# Substitutions in a minibinder against a Gluconobacter LUD domain-containing protein

The target is a LUD domain-containing protein from Gluconobacter.

Target sequence: MSGSREAILGAIRSTHLQGEHPRPAVPLFDQAAPADLKALFQKSLERMGGKMLLTDVADPMAPVRQAIVKPGPVVSCVPEFEGDMKITPHTKPTDIAPVEYAVLRAAFGVAETGSLCFTEKQLHVNTTGFLPQHLIVLLDPAQIVYNLHNAYQRPEWLQAHYAVFQSGPSATADIEGVLVHGAQGVRSLSVLFQP

Starting minibinder: GKLIFKWFAEIKFRDDDPDDDKPKYKYLNIFAEKYEDEEKLTVSVKISDDNGNEEKKEYKVLPKDFKKFLAELVEEYS

A model of the two together, with the target as the first chain:
């Protein structure tokens, strides 16, 4: 229970205690190749209860369509997928609250934590990442960073006026009781690697 | 009891002071947990800013109300 919370608080304190400056870089000689970061992200995502969708080269959006199994409104914030409704300047959080599935693109992912970063450019309405029952997220595997230190250096984070790092919702893990499935509200997070 | 739900997010909000010429930010760090034998989620919220100010709050939230709670929390700091 306390480990994940302490890790998040520690990263925040490290960033703020260092006065908004990234720690002076000593180059990391063991920086992973994109494939290594991709595999680590998937492992971390699944440990936290998320699901990686299988890629389909012939029809890249088929895994997204196949993941949408429950009836209900689908909103899409990506040009690759057409939903049932569009986000417009008049869209309110109350319009998003009944959404069953949201299809979003992440700005980047964090391999060590399995977290996803969204900015106002991807969310359109700031609560789109919280209010739908299910999230289906497109993630360019080339946009995966190793850890939160790397994430806080990304222009997407630094330049955004609104940004979210999100991890979860958790899935049930029958290991030491660390992650357990069954929570109410936001029910699932699925990720498709999509350049 | 047994932990059955865990979710966390860090949220960055612009907190403009019209007298300043540079943007300032606030940060929410939200941790939500639910144990099998408890009715409500425990939601821990840390509010901080670029000046080192920090405040922590804790809430007990029914699972059915969690989405509404998050929406209202985000709106409060937007």
């Amino acid at each position: 229970m306390s480990g994940s919370r302490e890790a998040i608080l520690g990263a925040i304190r490290s960033t703020h205690l260092q006065g908004e400056h990234p720690r002076p870089a000593v180059p990391l000689f063991d920086q992973a190749a994109p494939a290594d970061l991709k595999a680590l992200f998937q492992k971390s995502l699944e440990r936290m209860g998320g699901k990686m969708l299988l890629t389909d080269v012939a029809d890249p959006m088929a895994p997204v369509r196949q993941a949408i199994v429950k009836p209900g409104p689908v909103v899409s914030c990506v040009p690759e997928f057409e939903g049932d409704m569009k986000i417009t300047p008049h869209t309110k959080p109350t319009d998003i609250a009944p959404v069953e599935y949201a299809v979003l693109r992440a700005a980047f992912g964090v391999a060590e934590t399995g977290s996803l970063c969204f900015t106002e450019k991807q969310l359109h309405v700031n609560t789109t990442g919280f209010l739908p029952q299910h999230l289906i997220v497109l993630l360019d595997p080339a946009q995966i960073v190793y850890n939160l230190h790397n994430a806080y250096q990304r222009p997407e984070w630094l330049q955004a006026h609104y940004a979210v790092f999100q991890s979860g919702p958790s899935a049930t893990a029958d290991i030491e009781g660390v992650l357990v499935h069954g929570a109410q509200g936001v029910r699932s997070l699925s990720v498709l690697f999509q350049p | 009891g047994k932990l059955i739900f865990k979710w966390f997010a860090e949220i960055k909000f612009r907190d403009d002071d019209p007298d300043d010429d540079k943007p300032k930010y606030k940060y929410l760090n939200i941790f939500a947990e639910k144990y099998e034998d408890e009715e409500k989620l425990t939601v821990s919220v840390k509010i901080s800013d670029d000046n080192g100010n920090e405040e922590k709050k804790e809430y007990k939230v029914l699972p059915k109300d969690f989405k509404k709670f998050l929406a209202e929390l985000v709106e409060e700091y937007s």

Every structure and every change in binding described here comes from prediction, not from measurement.

## Trial 1: I4M, I11V, Y27S and E33V

What happens when the starting design, our first template, takes I4M and I11V in its first strand and Y27S and E33V in its second?

Result: The set is predicted to be neutral, so the template stays. V11 keeps I11's contacts with target F130, Y162 and V164, while position 4 loses target V180 and position 27 loses target W157. The binder shifts, and new contacts from its R14 and D16 may offset those losses.

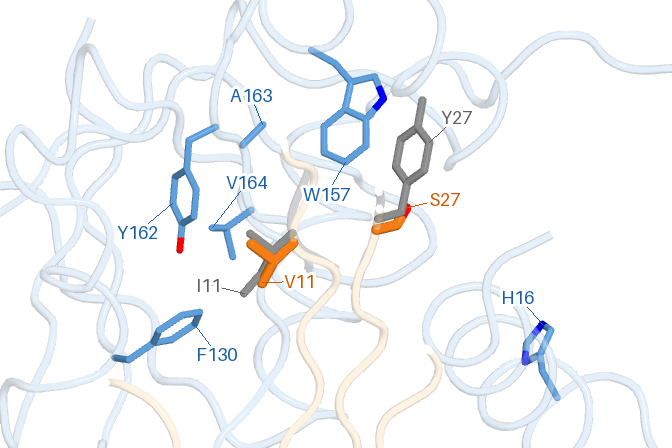
I11V and Y27S near target F130, W157, Y162 and V164, with old side chains gray, new ones orange and target residues blue. In every panel, a dashed line is a polar contact in that particular model; some don't hold up in repeat predictions, and the text doesn't count them.

## Trial 2: S78Q

Does a longer polar side chain at the binder's C-terminus make a difference?

Result: S78Q is predicted to bind about as well and is not kept. Serine only grazes target N126, whereas glutamine rests against it and forms a hydrogen bond. A bond at a chain end may earn little because water competes for it.

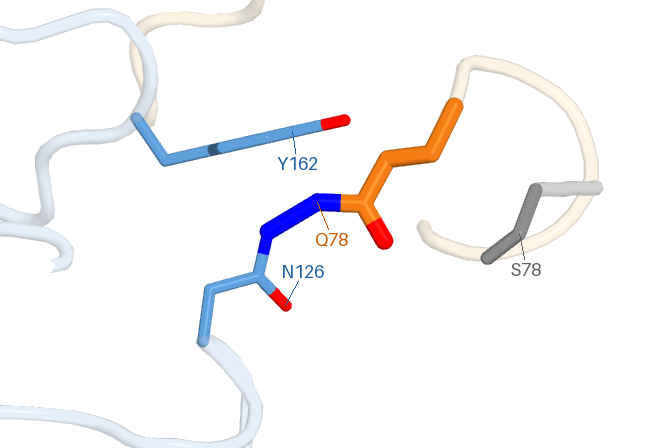
S78Q with target N126 and Y162.

## Trial 3: A71I

What if an alanine in the binder's helix grows into isoleucine?

Result: A71I is predicted to bind better and becomes the template. Alanine meets only target L131, while isoleucine also reaches P93, so covering more of this nonpolar patch probably helps. The binder also moves, gaining hydrogen bonds from W7 to target Q166 and from Y25 to target H161.

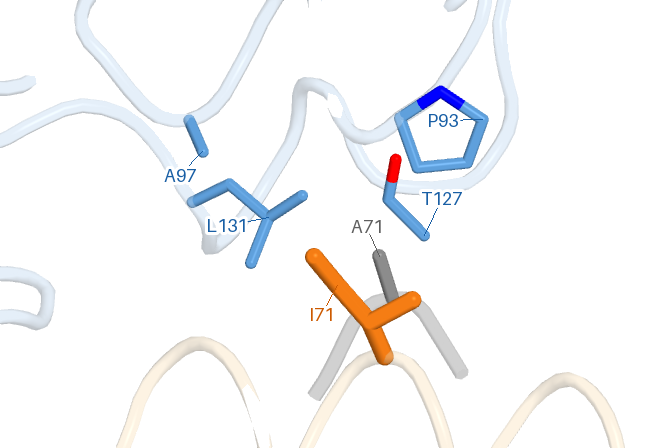
A71I with target P93, A97, T127 and L131.

## Trial 4: F8H

How does a smaller, more polar ring fare in the first strand?

Result: F8H is predicted to be harmless, and the template is unchanged. Histidine loses phenylalanine's packing against target S167 but keeps the backbone hydrogen bond to it, which suggests that the ring matters little here.

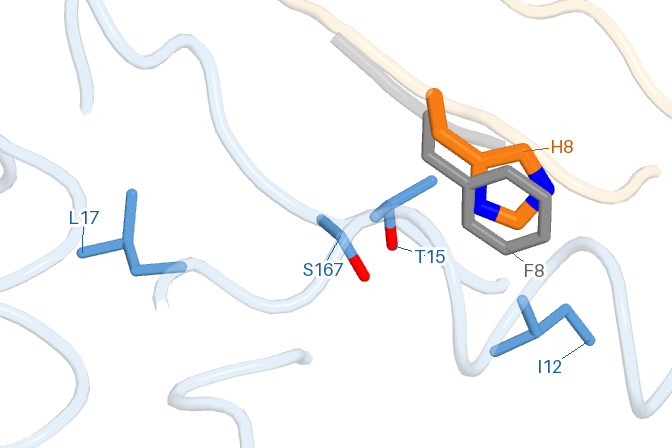
F8H with target I12, T15, L17 and S167.

## Trial 5: E54N, E58L, K67Y and L70E

What follows from combining E54N and E58L in the fourth strand with K67Y and L70E in the helix?

Result: The combination is predicted to be deleterious and is dropped. The binder sits differently, with Y67 making none of lysine's contacts to target A97, L131, Q184 and G185, and position 70 leaving target F130 for V180. Positions 54 and 58 stay off the interface. A charge may be unwelcome beside that F130 ring, but no substitution can be blamed individually.

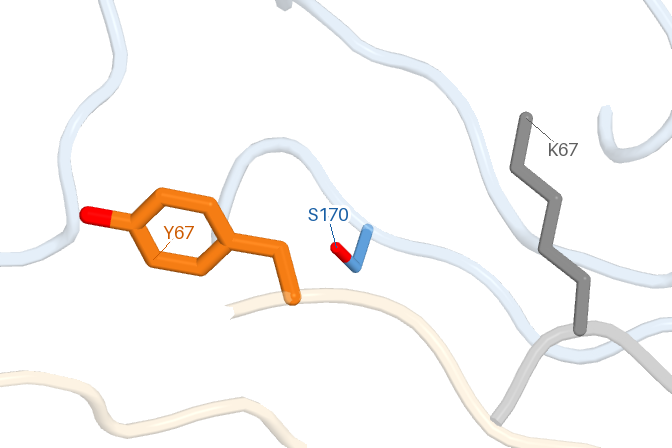
K67Y with target S170, the old binder superimposed on the new pose.

## Trial 6: K67L

What if the helix lysine alone changes, this time to leucine?

Result: K67L is predicted to be neutral, so lysine stays. Leucine gives up the hydrogen bonds to the backbone of target A97 and L131 but still lies against both, and against Q184. Lysine's hydrocarbon stem may therefore matter more than its charged tip.

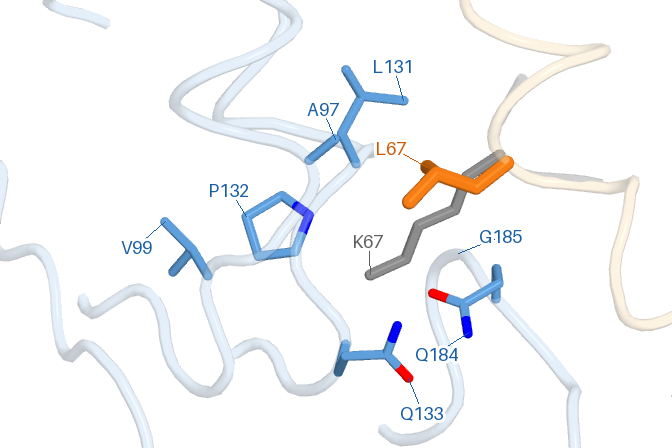
K67L with target A97, L131, Q184 and G185.

## Trial 7: I4R

What does a positive charge do near the start of the first strand?

Result: I4R is predicted to bind much like the template and is not adopted. Isoleucine's contact with target I175 gives way to a salt bridge with D174 and packing against V178, while binder W7 loses its hydrogen bond to target Q166. The gains and losses appear to balance.

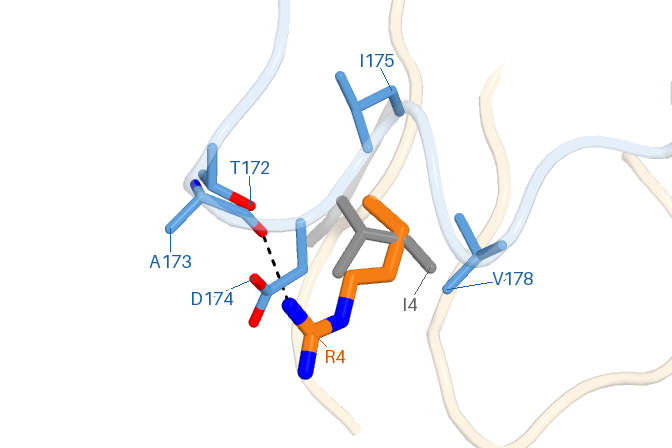
I4R with target D174, I175 and V178.

## Trial 8: K46Q

Does removing a charge from the third strand matter?

Result: The prediction for K46Q is neutral, and the template stands. Neither lysine nor glutamine makes a lasting contact with the target.

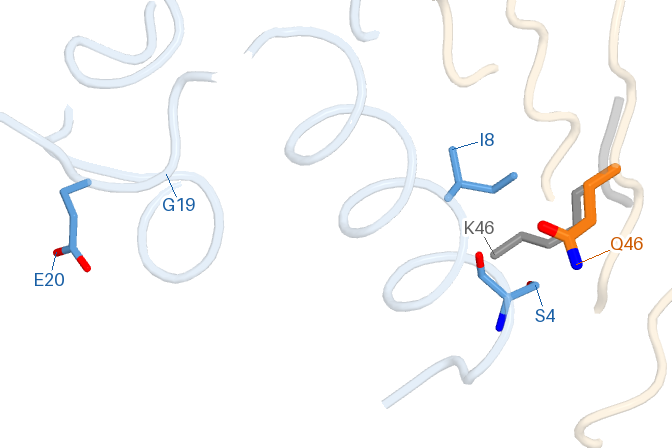
K46Q with target S4, I8, G19 and E20.

## Trial 9: K46L

And what about a hydrophobic side chain at the same position?

Result: K46L is also predicted to be neutral and is left aside. Leucine finds no stable partner on the target either, so position 46 seems to lie outside the interface.

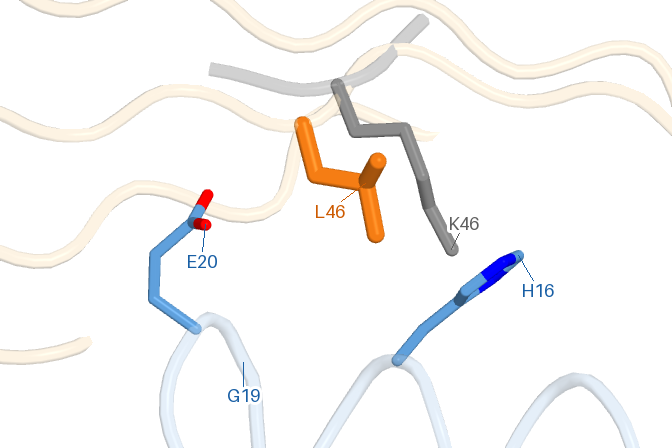
K46L with target H16, G19 and E20.

## Trial 10: I11V

What does trimming one carbon from this first-strand isoleucine do on its own?

Result: I11V is predicted to be harmless, and isoleucine remains. Valine still meets target Y162 and V164 but no longer reaches F130. A smaller branched hydrophobic residue apparently suffices, in agreement with trial 1.

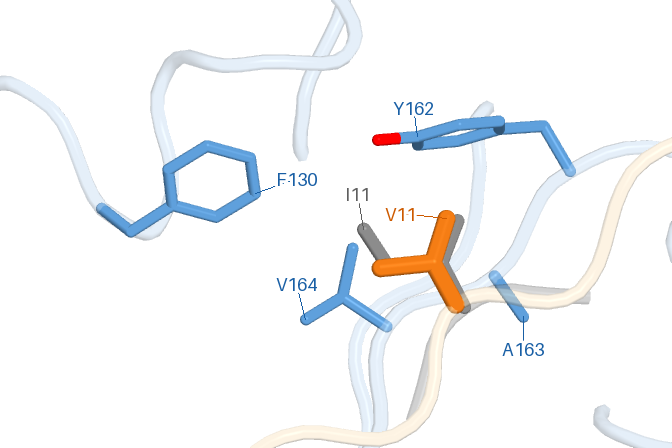
I11V with target F130, Y162 and V164.

## Trial 11: I71M

How does flexible methionine compare with isoleucine in the helix?

Result: I71M is predicted to bind about equally well, so I71 stays. Methionine keeps target P93 and L131 and adds T94 and A97 as the binder resettles. Reaching the first pair may be what counts, with further contact adding little.

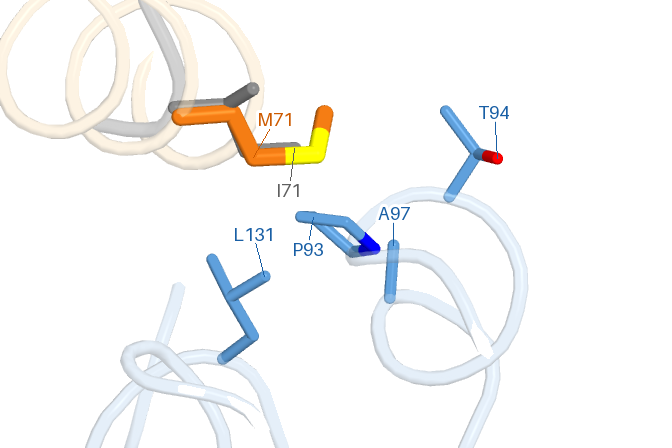
I71M with target P93, T94, A97 and L131.

## Trial 12: F5Y

What comes of adding a hydroxyl to this first-strand phenylalanine?

Result: F5Y is predicted to be beneficial and joins A71I in the template. The ring keeps target P169 and I175 and adds A171, while the hydroxyl bonds to the backbone of target V186. Gaining a polar anchor without giving up packing is the likely advantage, though binder K67 also picks up target G182.

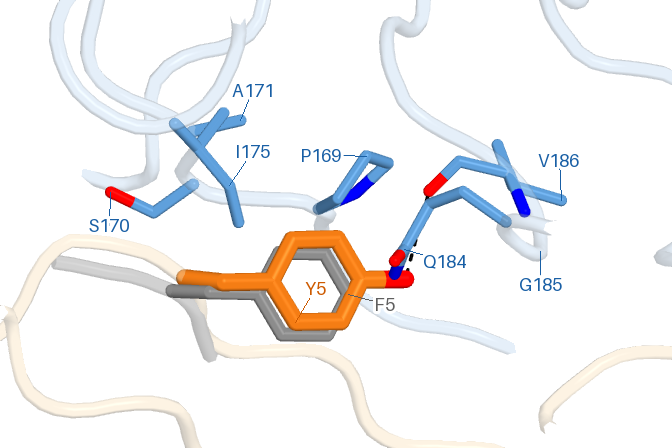
F5Y with target P169, A171, I175 and V186.

## Trial 13: W7Q

What happens when the first strand's tryptophan becomes glutamine?

Result: W7Q is predicted to bind worse, and the template keeps tryptophan. W7 lies against target F130 and P169 and hydrogen-bonds to Q166, whereas glutamine retains only P169. In this template, the loss of cover over target F130 may be the cost.

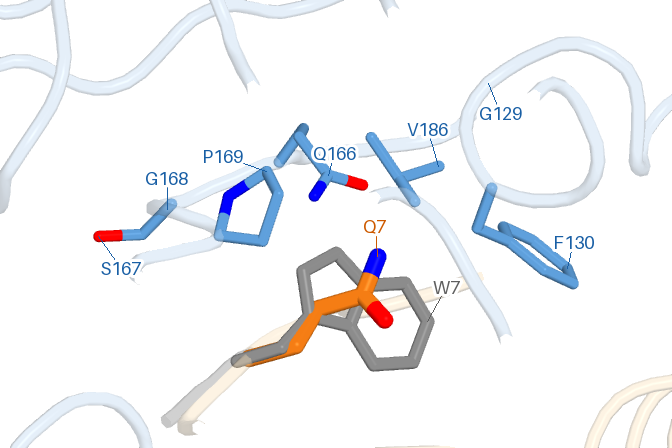
W7Q with target F130, Q166 and P169.

## Trial 14: R14P

How does proline fare at the far end of the first strand?

Result: R14P is predicted to be neutral and is not carried forward. Arginine's hydrogen bonds to target H161, including one between backbones, disappear, and proline has no hydrogen to donate. Its ring sits against target H161 and Y162, which may compensate.

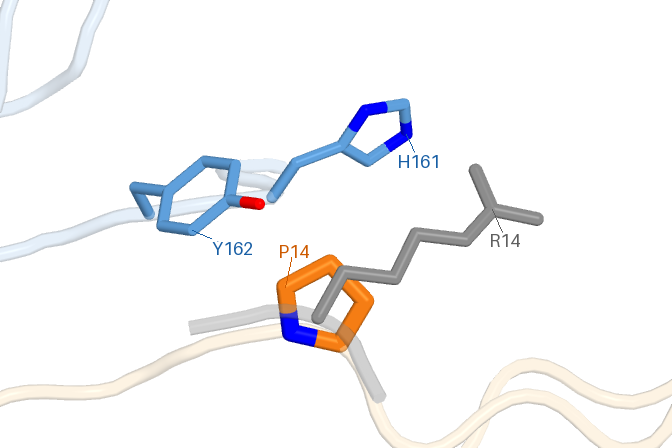
R14P with target H161 and Y162.

## Trial 15: Y25L

What if a second-strand tyrosine is exchanged for leucine?

Result: Y25L is predicted to be helpful and enters the template. Tyrosine touches and hydrogen-bonds to target H161, while leucine has no persistent target contact, so the local contacts do not explain the gain. The effect may be indirect: binder D16 now bonds to target H161, W7 reaches target V186 and V74 meets target T127, although other contacts are lost.

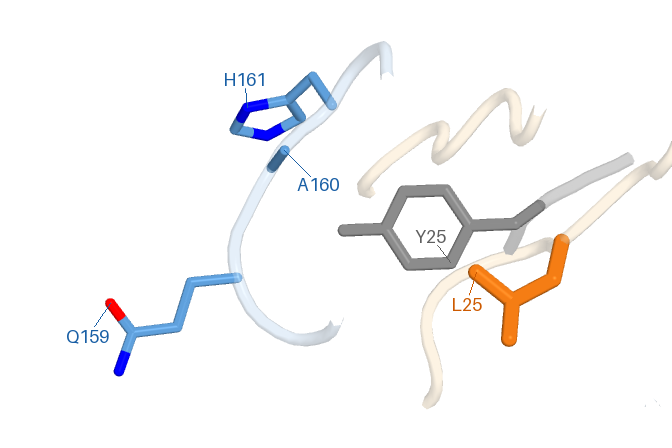
Y25L with target Q159, A160 and H161.

## Trial 16: E10F

What does an aromatic ring do in place of a glutamate midway along the first strand?

Result: E10F is predicted to be neutral, leaving the template as it is. Phenylalanine forfeits the hydrogen bond to target Y152, still lies against Y152 and W157, and adds packing with F165 while keeping the backbone bond there. Aromatic contact seems to repay the lost polar bond.

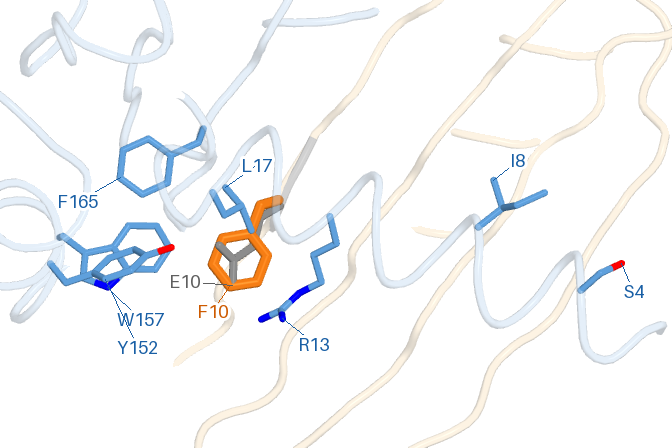
E10F with target Y152, W157 and F165.

## Trial 17: W7Q

How does glutamine at position 7 fare now that the template carries Y25L?

Result: This time W7Q is predicted to be harmless, though it is not adopted. Glutamine again holds only target P169, losing F130, Q166 and V186. Here, however, binder A9 comes against target F130, which it does not do in trial 13. That may soften the loss, although binder V74 leaves the same ring.

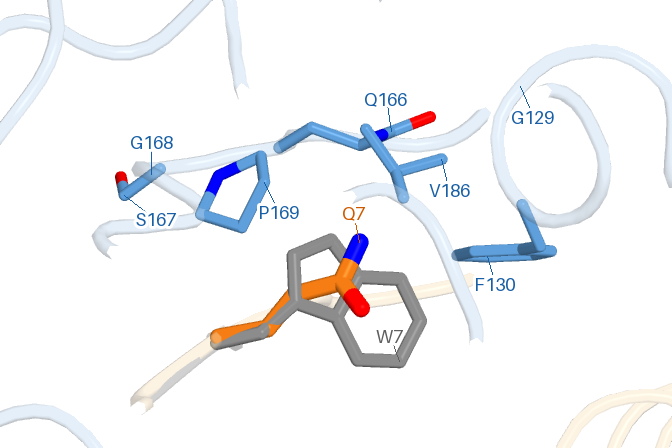
W7Q with target F130, Q166, P169 and V186.

## Trial 18: W7Q, F8H, E10F and Y27F

What happens when W7Q, F8H and E10F in the first strand are combined with Y27F in the second?

Result: Together they are predicted to bind better, and all four are kept. The binder adjusts its position, with Q7 holding only target P169 and A9 settling against target F130. H8 keeps its backbone bond to target S167. F10 lies against target W157 and F165 without glutamate's link to Y152, and F27 only brushes target W157, where tyrosine made firmer contact.

The first three substitutions were each predicted to be neutral when last tried alone, and Y27F is never isolated, so none can take the credit. The contacts offer no clear explanation.

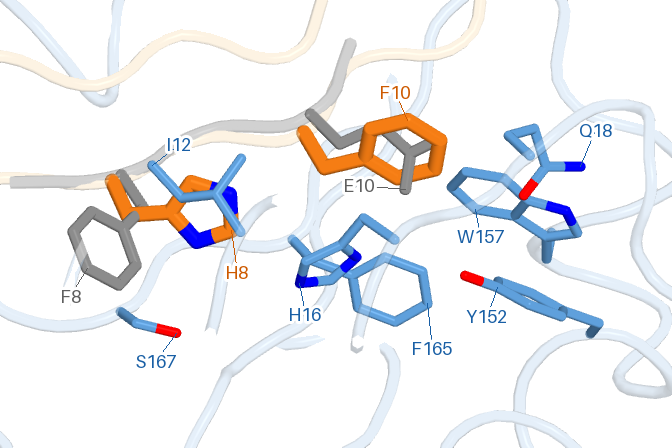
E10F and F8H with target Y152, W157, F165 and S167.

## The resulting design

The best design overall comes from trial 18 and carries F5Y, W7Q, F8H, E10F, Y25L, Y27F and A71I. It is predicted to bind far better than the start, and its interface is modelled with confidence.

Final sequence: GKLIYKQHAFIKFRDDDPDDDKPKLKFLNIFAEKYEDEEKLTVSVKISDDNGNEEKKEYKVLPKDFKKFLIELVEEYS

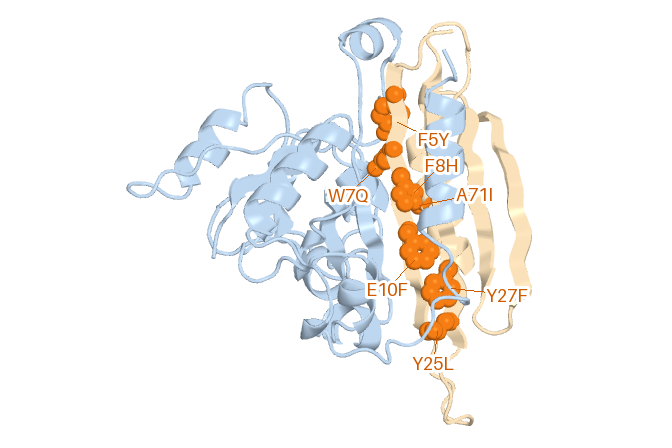
The whole final complex, with the target pale blue, the binder pale orange and the side chains that differ from the start as orange spheres.

## What does this target want from a binder?

The predictions favor a first strand that pairs with the target's backbone from H161 to T172, through binder positions 4, 6, 8, 10, 12 and 14. Several of these accept quite different side chains. Between them, tyrosine is favored at position 5, where it combines packing against target P169 and I175 with a hydrogen bond to V186. A branched hydrophobic residue at 11 suits target Y162 and V164. Q7, H8, F10 and F27 are favored as a set.

On the helix, the predictions favor isoleucine or methionine over alanine at 71, facing target P93 and L131. Lysine or leucine serves at 67, and nonpolar L70 and V74 cover target F130. In the second strand, leucine is preferred to tyrosine at 25, despite making no direct contact.

The changes to avoid appear to be those that uncover target F130 and L131, such as the set containing K67Y and L70E, or removing W7 when nothing takes its place. Little predicted binding is gained by altering position 46, or from an added hydrogen bond at 78 or salt bridge at 4.